# Nanobody mutations against a Planosporangium SSI family serine proteinase inhibitor

Target inhibitor: MTAPSAATLSAARTTLLLTAARGEDGDRVDRTAVLTCAPAGGTHPAASQACGELSSVAGEVAALSEGSGSCILMYDPVTVTLRGWWQGEEKYFRATYSNSCVLHRQTHAVFDF

Starting nanobody, numbered sequentially rather than by an antibody scheme: QVQLVESGGGSVQAGGSLRLSCAASGYTLSDKFMGWFRQAPGKEREGVAALYDLFSFTYYADSVKGRFTVSLDNAKNTVYLQMNSLKPEDTALYYCAAAARVLIRPGEPEDYDYWGQGTQVTVSA

All structures and effects described here are model predictions, and none has been checked by experiment.

## Step 1: Lysine 32 to arginine, leucine 54 to phenylalanine, proline 109 to alanine

These mutations were predicted to leave binding essentially unchanged and were not kept. In CDR2, Leu54 rested against target Trp85, and the larger phenylalanine also reached target Leu9 and Ser10, without apparent gain. Positions 32 (CDR1) and 109 (CDR3) had no lasting target contact before or after.

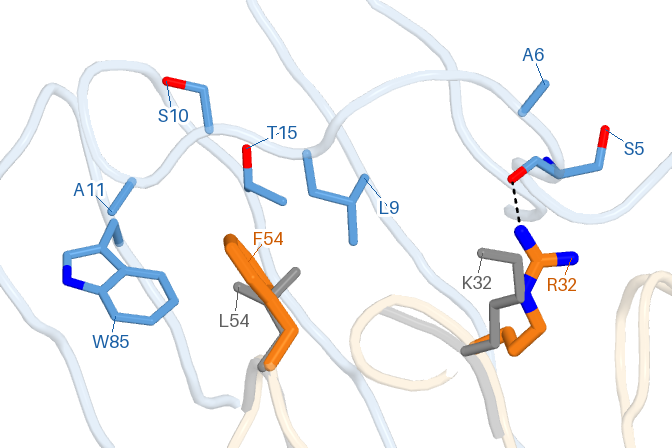
Leucine 54 to phenylalanine and lysine 32 to arginine, with old side chains gray, new ones orange, and target residues including Leu9, Ser10 and Trp85 blue. Throughout, dashed lines are the polar contacts of just the one model drawn; the text goes by what most predictions agree on, which may be fewer bonds.

## Step 2: Serine 56 to lysine, phenylalanine 57 to tyrosine, valine 102 to lysine

This trio was predicted to impair binding severely, with no reliable complex emerging. In the parent sequence, CDR2's Ser56 made a backbone hydrogen bond to target Arg83, and Phe57 covered target Leu17, Thr19 and Val29. CDR3's Val102 only grazed target Thr43. Lysine near Arg83 may have introduced charge repulsion.

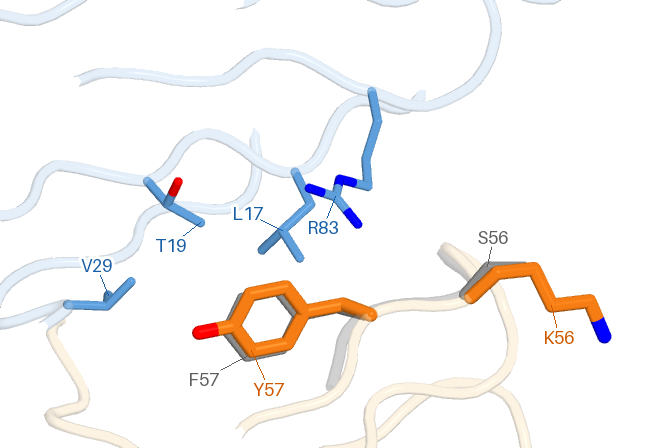
Phenylalanine 57 to tyrosine and serine 56 to lysine, with target Leu17, Thr19, Val29 and Arg83.

## Step 3: Phenylalanine 33 to threonine, leucine 54 to glutamine, phenylalanine 57 to proline

Together, these were predicted to diminish binding sharply. CDR1's Phe33 had leaned on target Leu17 and Thr32, while Leu54 and Phe57 supplied CDR2 packing. Removing so much nonpolar surface plausibly explained why the variant had no dependable placement.

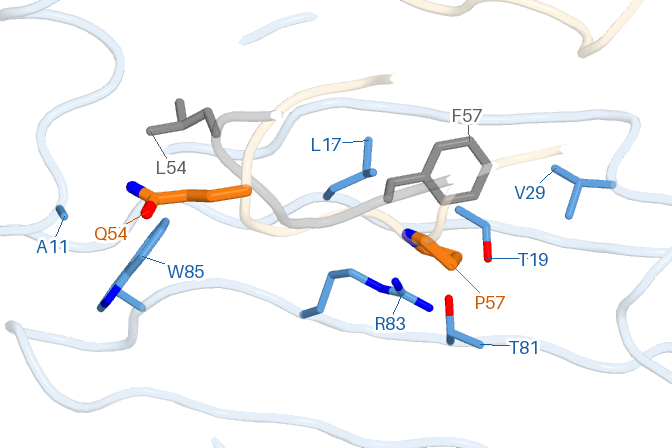
Phenylalanine 57 to proline and leucine 54 to glutamine, overlaid on the earlier pose near target Leu17, Val29 and Trp85.

## Step 4: Phenylalanine 33 to glutamate, arginine 101 to asparagine, valine 102 to lysine

The combination was predicted to impair binding greatly, and docking became uncertain. CDR3's Arg101 and Val102 had only brushed target Thr43, leaving little contact to lose. A charge replacing Phe33 beside hydrophobic target Leu17 was one possible cause.

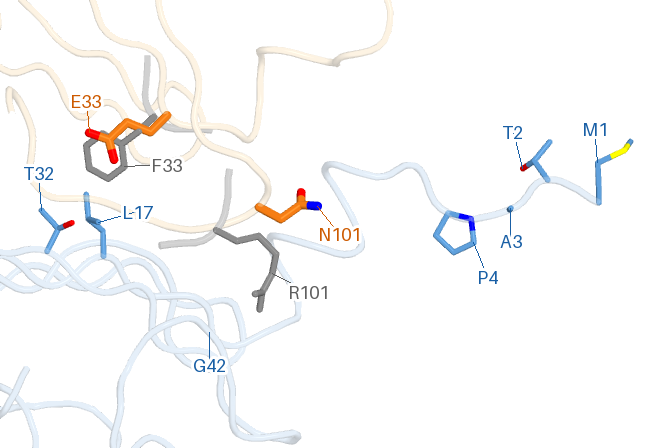
Arginine 101 to asparagine and phenylalanine 33 to glutamate, with target Pro4, Leu17, Thr32 and Gly42.

## Step 5: Tyrosine 52 to phenylalanine, leucine 54 to lysine, proline 106 to serine

These mutations, too, were predicted to diminish binding heavily, leaving no trustworthy pose. CDR2's Tyr52 had met target Val34, Leu54 target Trp85, and CDR3's Pro106 target Val29 and Thr32. Losing a hydroxyl, adding a charge or loosening the loop could each have contributed.

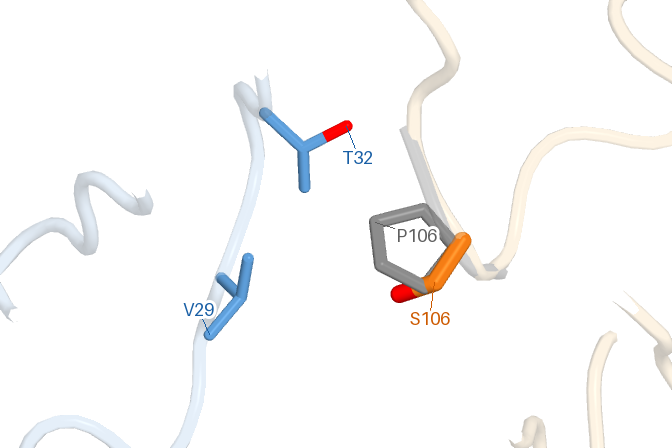
Proline 106 to serine, overlaid on the earlier pose beside target Val29 and Thr32.

## Step 6: Tyrosine 52 to phenylalanine, arginine 105 to threonine, proline 106 to valine

Binding was predicted to be badly impaired, again without a credible complex. CDR3's Arg105 had lain against target Asp30, where threonine would offer less reach and no complementary charge. This step also shared the loss of Tyr52 and Pro106 with step 5, so the causes remained entangled.

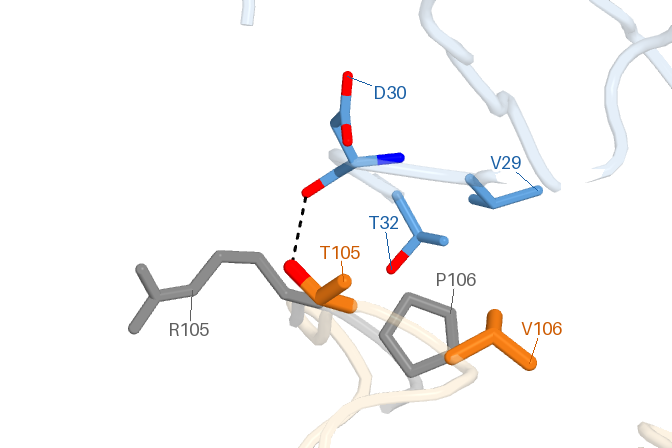
Proline 106 to valine and arginine 105 to threonine, with target Val29, Asp30 and Thr32.

## Step 7: Phenylalanine 55 to leucine, valine 102 to histidine, leucine 103 to valine

This set was predicted to diminish binding drastically, and the pose became unreliable. CDR2's Phe55 had nestled among target Thr15, Leu16, Leu17, Val34, Arg83, Gly84 and Trp85, a site leucine probably could not fill as well. The CDR3 mutations, near target Thr43 and Leu103's partner Ala33, may also have mattered.

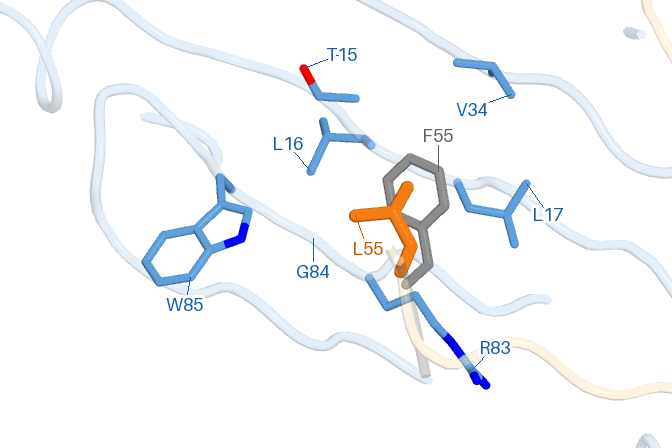
Phenylalanine 55 to leucine, with target Thr15 to Leu17, Val34 and Arg83 to Trp85.

## Step 8: Phenylalanine 33 to tyrosine

Adding this hydroxyl was predicted to impair binding. Tyr33 hydrogen-bonded to target Thr32 but lost the phenylalanine's packing against Thr32 and Leu17. The bond apparently did not repay that loss and the cost of taking a polar group out of water.

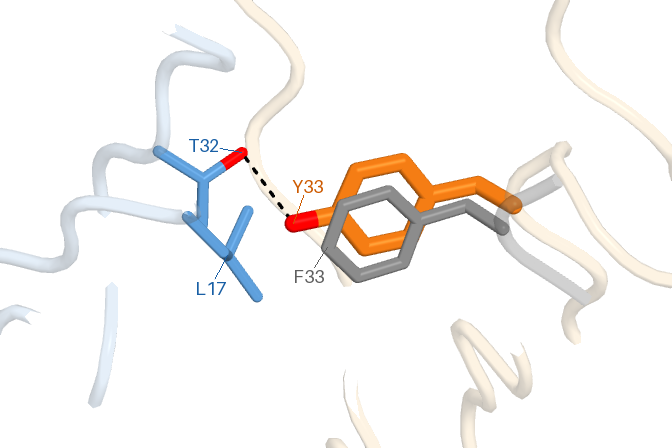
Phenylalanine 33 to tyrosine, with target Leu17 and Thr32.

## Step 9: Arginine 101 to isoleucine

This mutation was predicted to improve binding, and the variant became the parent sequence. Both side chains merely skimmed target Thr43, so the contacts did not explain the gain.

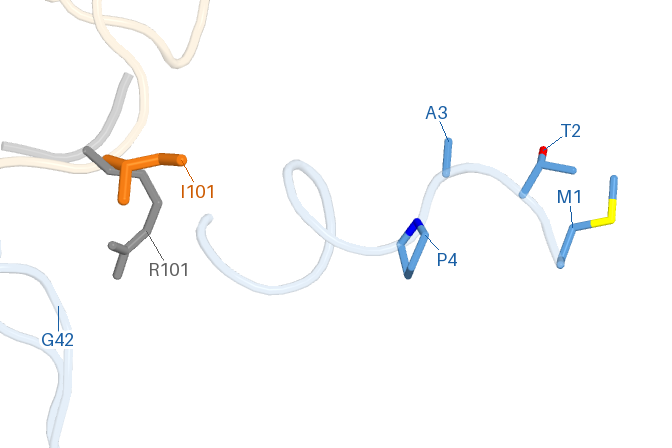
Arginine 101 to isoleucine, with target Met1 to Pro4 and Gly42.

## Step 10: Valine 102 to alanine, leucine 103 to asparagine, isoleucine 104 to glycine

These CDR3 mutations were predicted to boost binding, and all were carried forward. Ala102 gained a backbone hydrogen bond to target Thr43. Asn103 kept leucine's contact with Thr43 but dropped target Ala33, while Gly104 preserved the backbone hydrogen bonds to target Thr32, which need no side chain.

Ile101 now reached target Gly42, although Phe33 left target Thr32 and Pro106 left target Asp30. Less bulk may have let the loop settle closer.

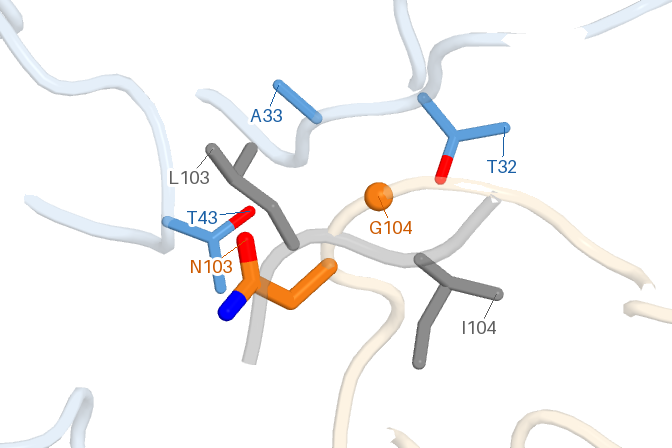
Leucine 103 to asparagine and isoleucine 104 to glycine, with target Thr32, Ala33 and Thr43.

## Step 11: Phenylalanine 33 to isoleucine, methionine 34 to threonine, isoleucine 101 to arginine

The trio was predicted to impair binding severely. Ile101 had by now been touching target Pro4, Leu9, Val34, Gly42 and Thr43, and arginine held none of these. CDR1 positions 33 and 34 had no stable target contact either way. Asn103 gained a hydrogen bond to the target's Thr43 backbone, but Ala102 lost its bond to that residue, Leu54 left target Leu9, and Pro106 left target Thr32.

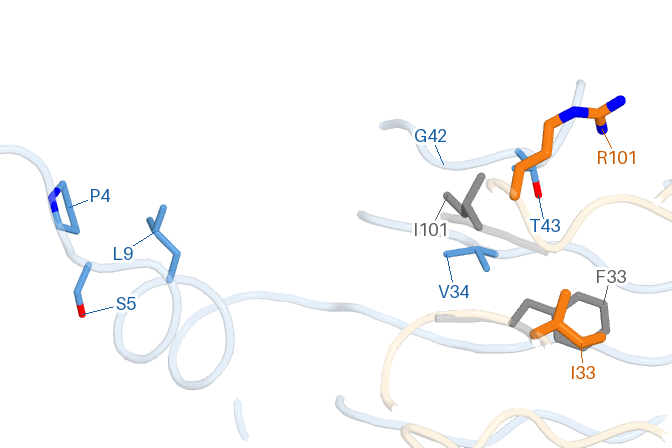
Isoleucine 101 to arginine and phenylalanine 33 to isoleucine, with target Pro4, Leu9, Val34, Gly42 and Thr43.

## Step 12: Methionine 34 to threonine, isoleucine 101 to arginine, arginine 105 to histidine

This version was predicted to diminish binding, though less steeply. Arg101 retained only target Thr43, and His105 took over the contact with target Asp30. Phe33 regained target Leu17 and Thr32, while Leu54 lost target Leu9. Position 34 usually points into a nanobody's core, so threonine may have disturbed CDR1's support without touching the target.

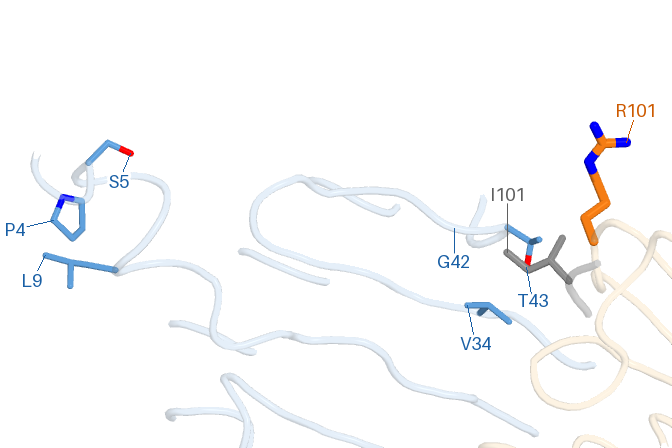
Isoleucine 101 to arginine, with target Pro4, Leu9, Val34, Gly42 and Thr43.

## Step 13: Aspartate 31 to threonine, tyrosine 52 to asparagine, asparagine 103 to lysine

These were predicted to impair binding greatly, yielding no convincing pose. CDR1's Asp31 had hardly reached target Thr8 and Leu9, and Asn103 had rested on target Thr43. Tyr52 had covered target Leu17 and Val34, a hydrophobic patch probably ill suited to a small, polar asparagine.

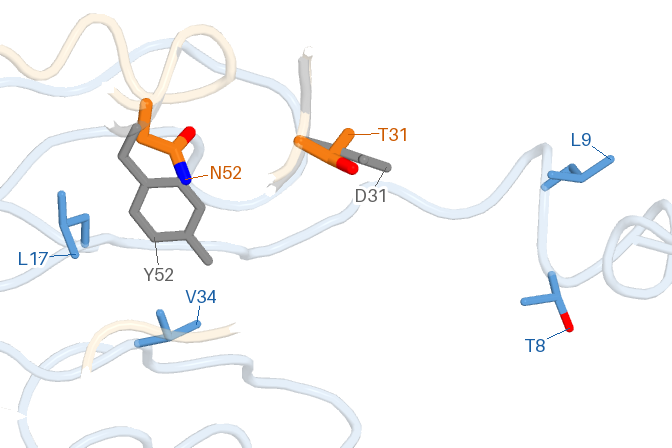
Tyrosine 52 to asparagine and aspartate 31 to threonine, with target Thr8, Leu9, Leu17 and Val34.

## Step 14: Phenylalanine 33 to isoleucine, isoleucine 101 to arginine, arginine 105 to histidine

This combination was predicted to improve binding and became the parent sequence. Arg101 held target Val34, Gly42 and Thr43, His105 stayed on target Asp30, and position 33 still lacked a lasting contact. Leu54 lost target Leu9, but Asn103 gained a backbone hydrogen bond to target Thr32, and framework Lys65 bonded to the backbone of target Asp27.

Each of these mutations had appeared in step 11 or 12 alongside methionine 34 to threonine, making that mutation the likeliest source of those setbacks.

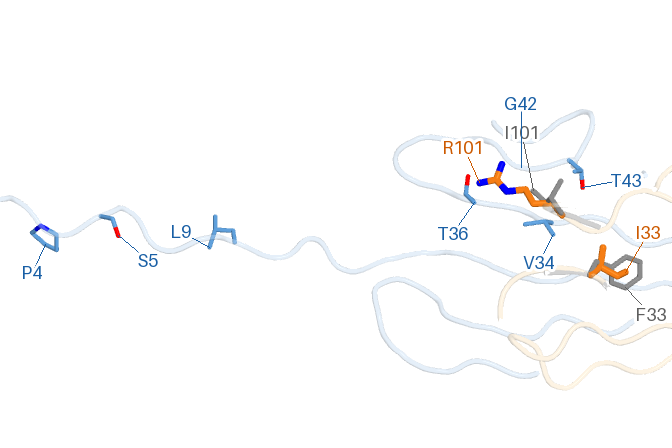
Isoleucine 101 to arginine and phenylalanine 33 to isoleucine, with target Val34, Thr36, Gly42 and Thr43.

## Step 15: Proline 106 to valine

On its own, this mutation was predicted to diminish binding drastically, with no reliable complex left. Pro106 had fitted against target Val29 and Thr32. Valine is also nonpolar, so proline's shape and backbone restraint probably mattered, as they may have in steps 5 and 6.

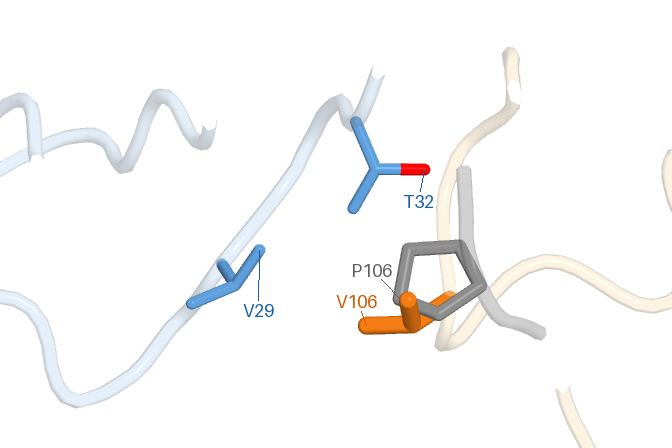
Proline 106 to valine, with target Val29 and Thr32.

## Step 16: Phenylalanine 55 to threonine, serine 56 to proline, glycine 104 to asparagine

Binding was predicted to be severely impaired, and the placement became uncertain. Threonine removed the ring beside target Leu17 and Trp85, proline may have distorted the backbone facing target Arg83, and asparagine added bulk where Gly104 had bonded to target Thr32.

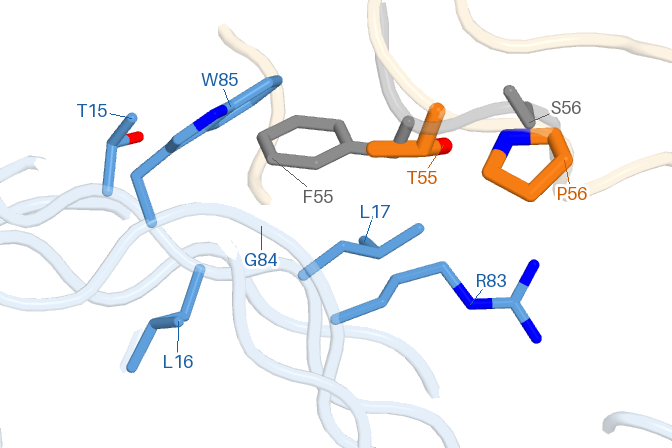
Phenylalanine 55 to threonine and serine 56 to proline, overlaid on the earlier pose near target Leu17, Arg83 and Trp85.

## Step 17: Serine 56 to alanine, arginine 101 to tryptophan, alanine 102 to threonine

These mutations were predicted to impair binding. Ala56 kept the backbone hydrogen bond to target Arg83, and Trp101 retained target Val34 and Thr43 but lost Gly42. Thr102 kept its bond to target Thr43 and added packing and a hydrogen bond with target Thr32, while Asn103 lost its own bond there. Extra bulk may have shifted CDR3.

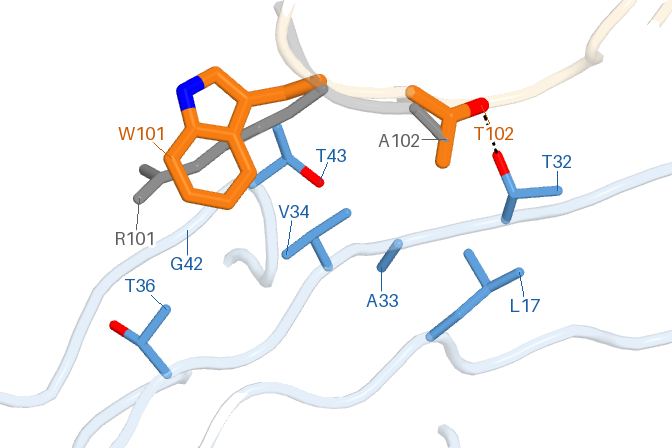
Arginine 101 to tryptophan and alanine 102 to threonine, with target Thr32, Val34, Gly42 and Thr43.

## What this target wants from a binder

The best design came from step 14 and was predicted to bind far better than the start, with a confidently modelled interface. It carried Ile33, Ala102, Asn103, Gly104 and His105, with position 101 back to arginine.

Final sequence: QVQLVESGGGSVQAGGSLRLSCAASGYTLSDKIMGWFRQAPGKEREGVAALYDLFSFTYYADSVKGRFTVSLDNAKNTVYLQMNSLKPEDTALYYCAAAARANGHPGEPEDYDYWGQGTQVTVSA

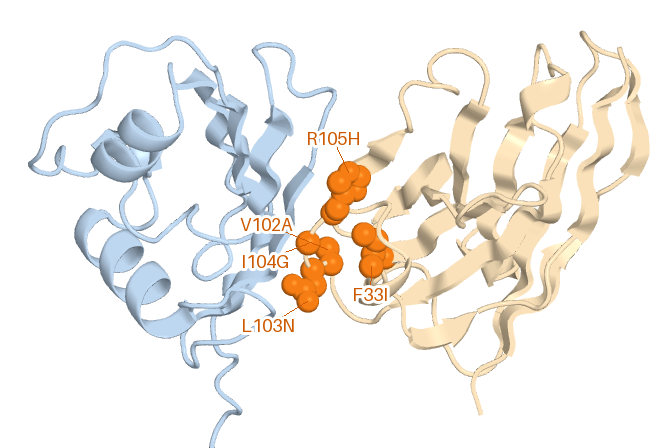
The whole final complex, with the target pale blue, the nanobody pale orange and side chains differing from the start as orange spheres.

In CDR2, the predictions favored aromatic and nonpolar side chains: Tyr52 on target Leu17 and Val34, Leu54 on target Trp85, Phe55 between target Leu17 and Trp85, and Phe57 over target Leu17, Thr19 and Val29. Ser56 added a backbone bond to target Arg83. These positions were only mutated in groups, so their individual importance remained an inference.

In CDR3, they favored compact residues at 102 to 104, with backbone hydrogen bonds to target Thr43 and Thr32, followed by His105 on target Asp30 and, most clearly, proline at 106. Isoleucine or arginine suited position 101, depending on its surroundings. Framework Asp62 formed a salt bridge with target Arg28, and Lys65 met target Asp27.

The predictions argued against replacing Pro106, placing tyrosine at 33, shrinking the CDR2 rings and, less directly, disturbing Met34.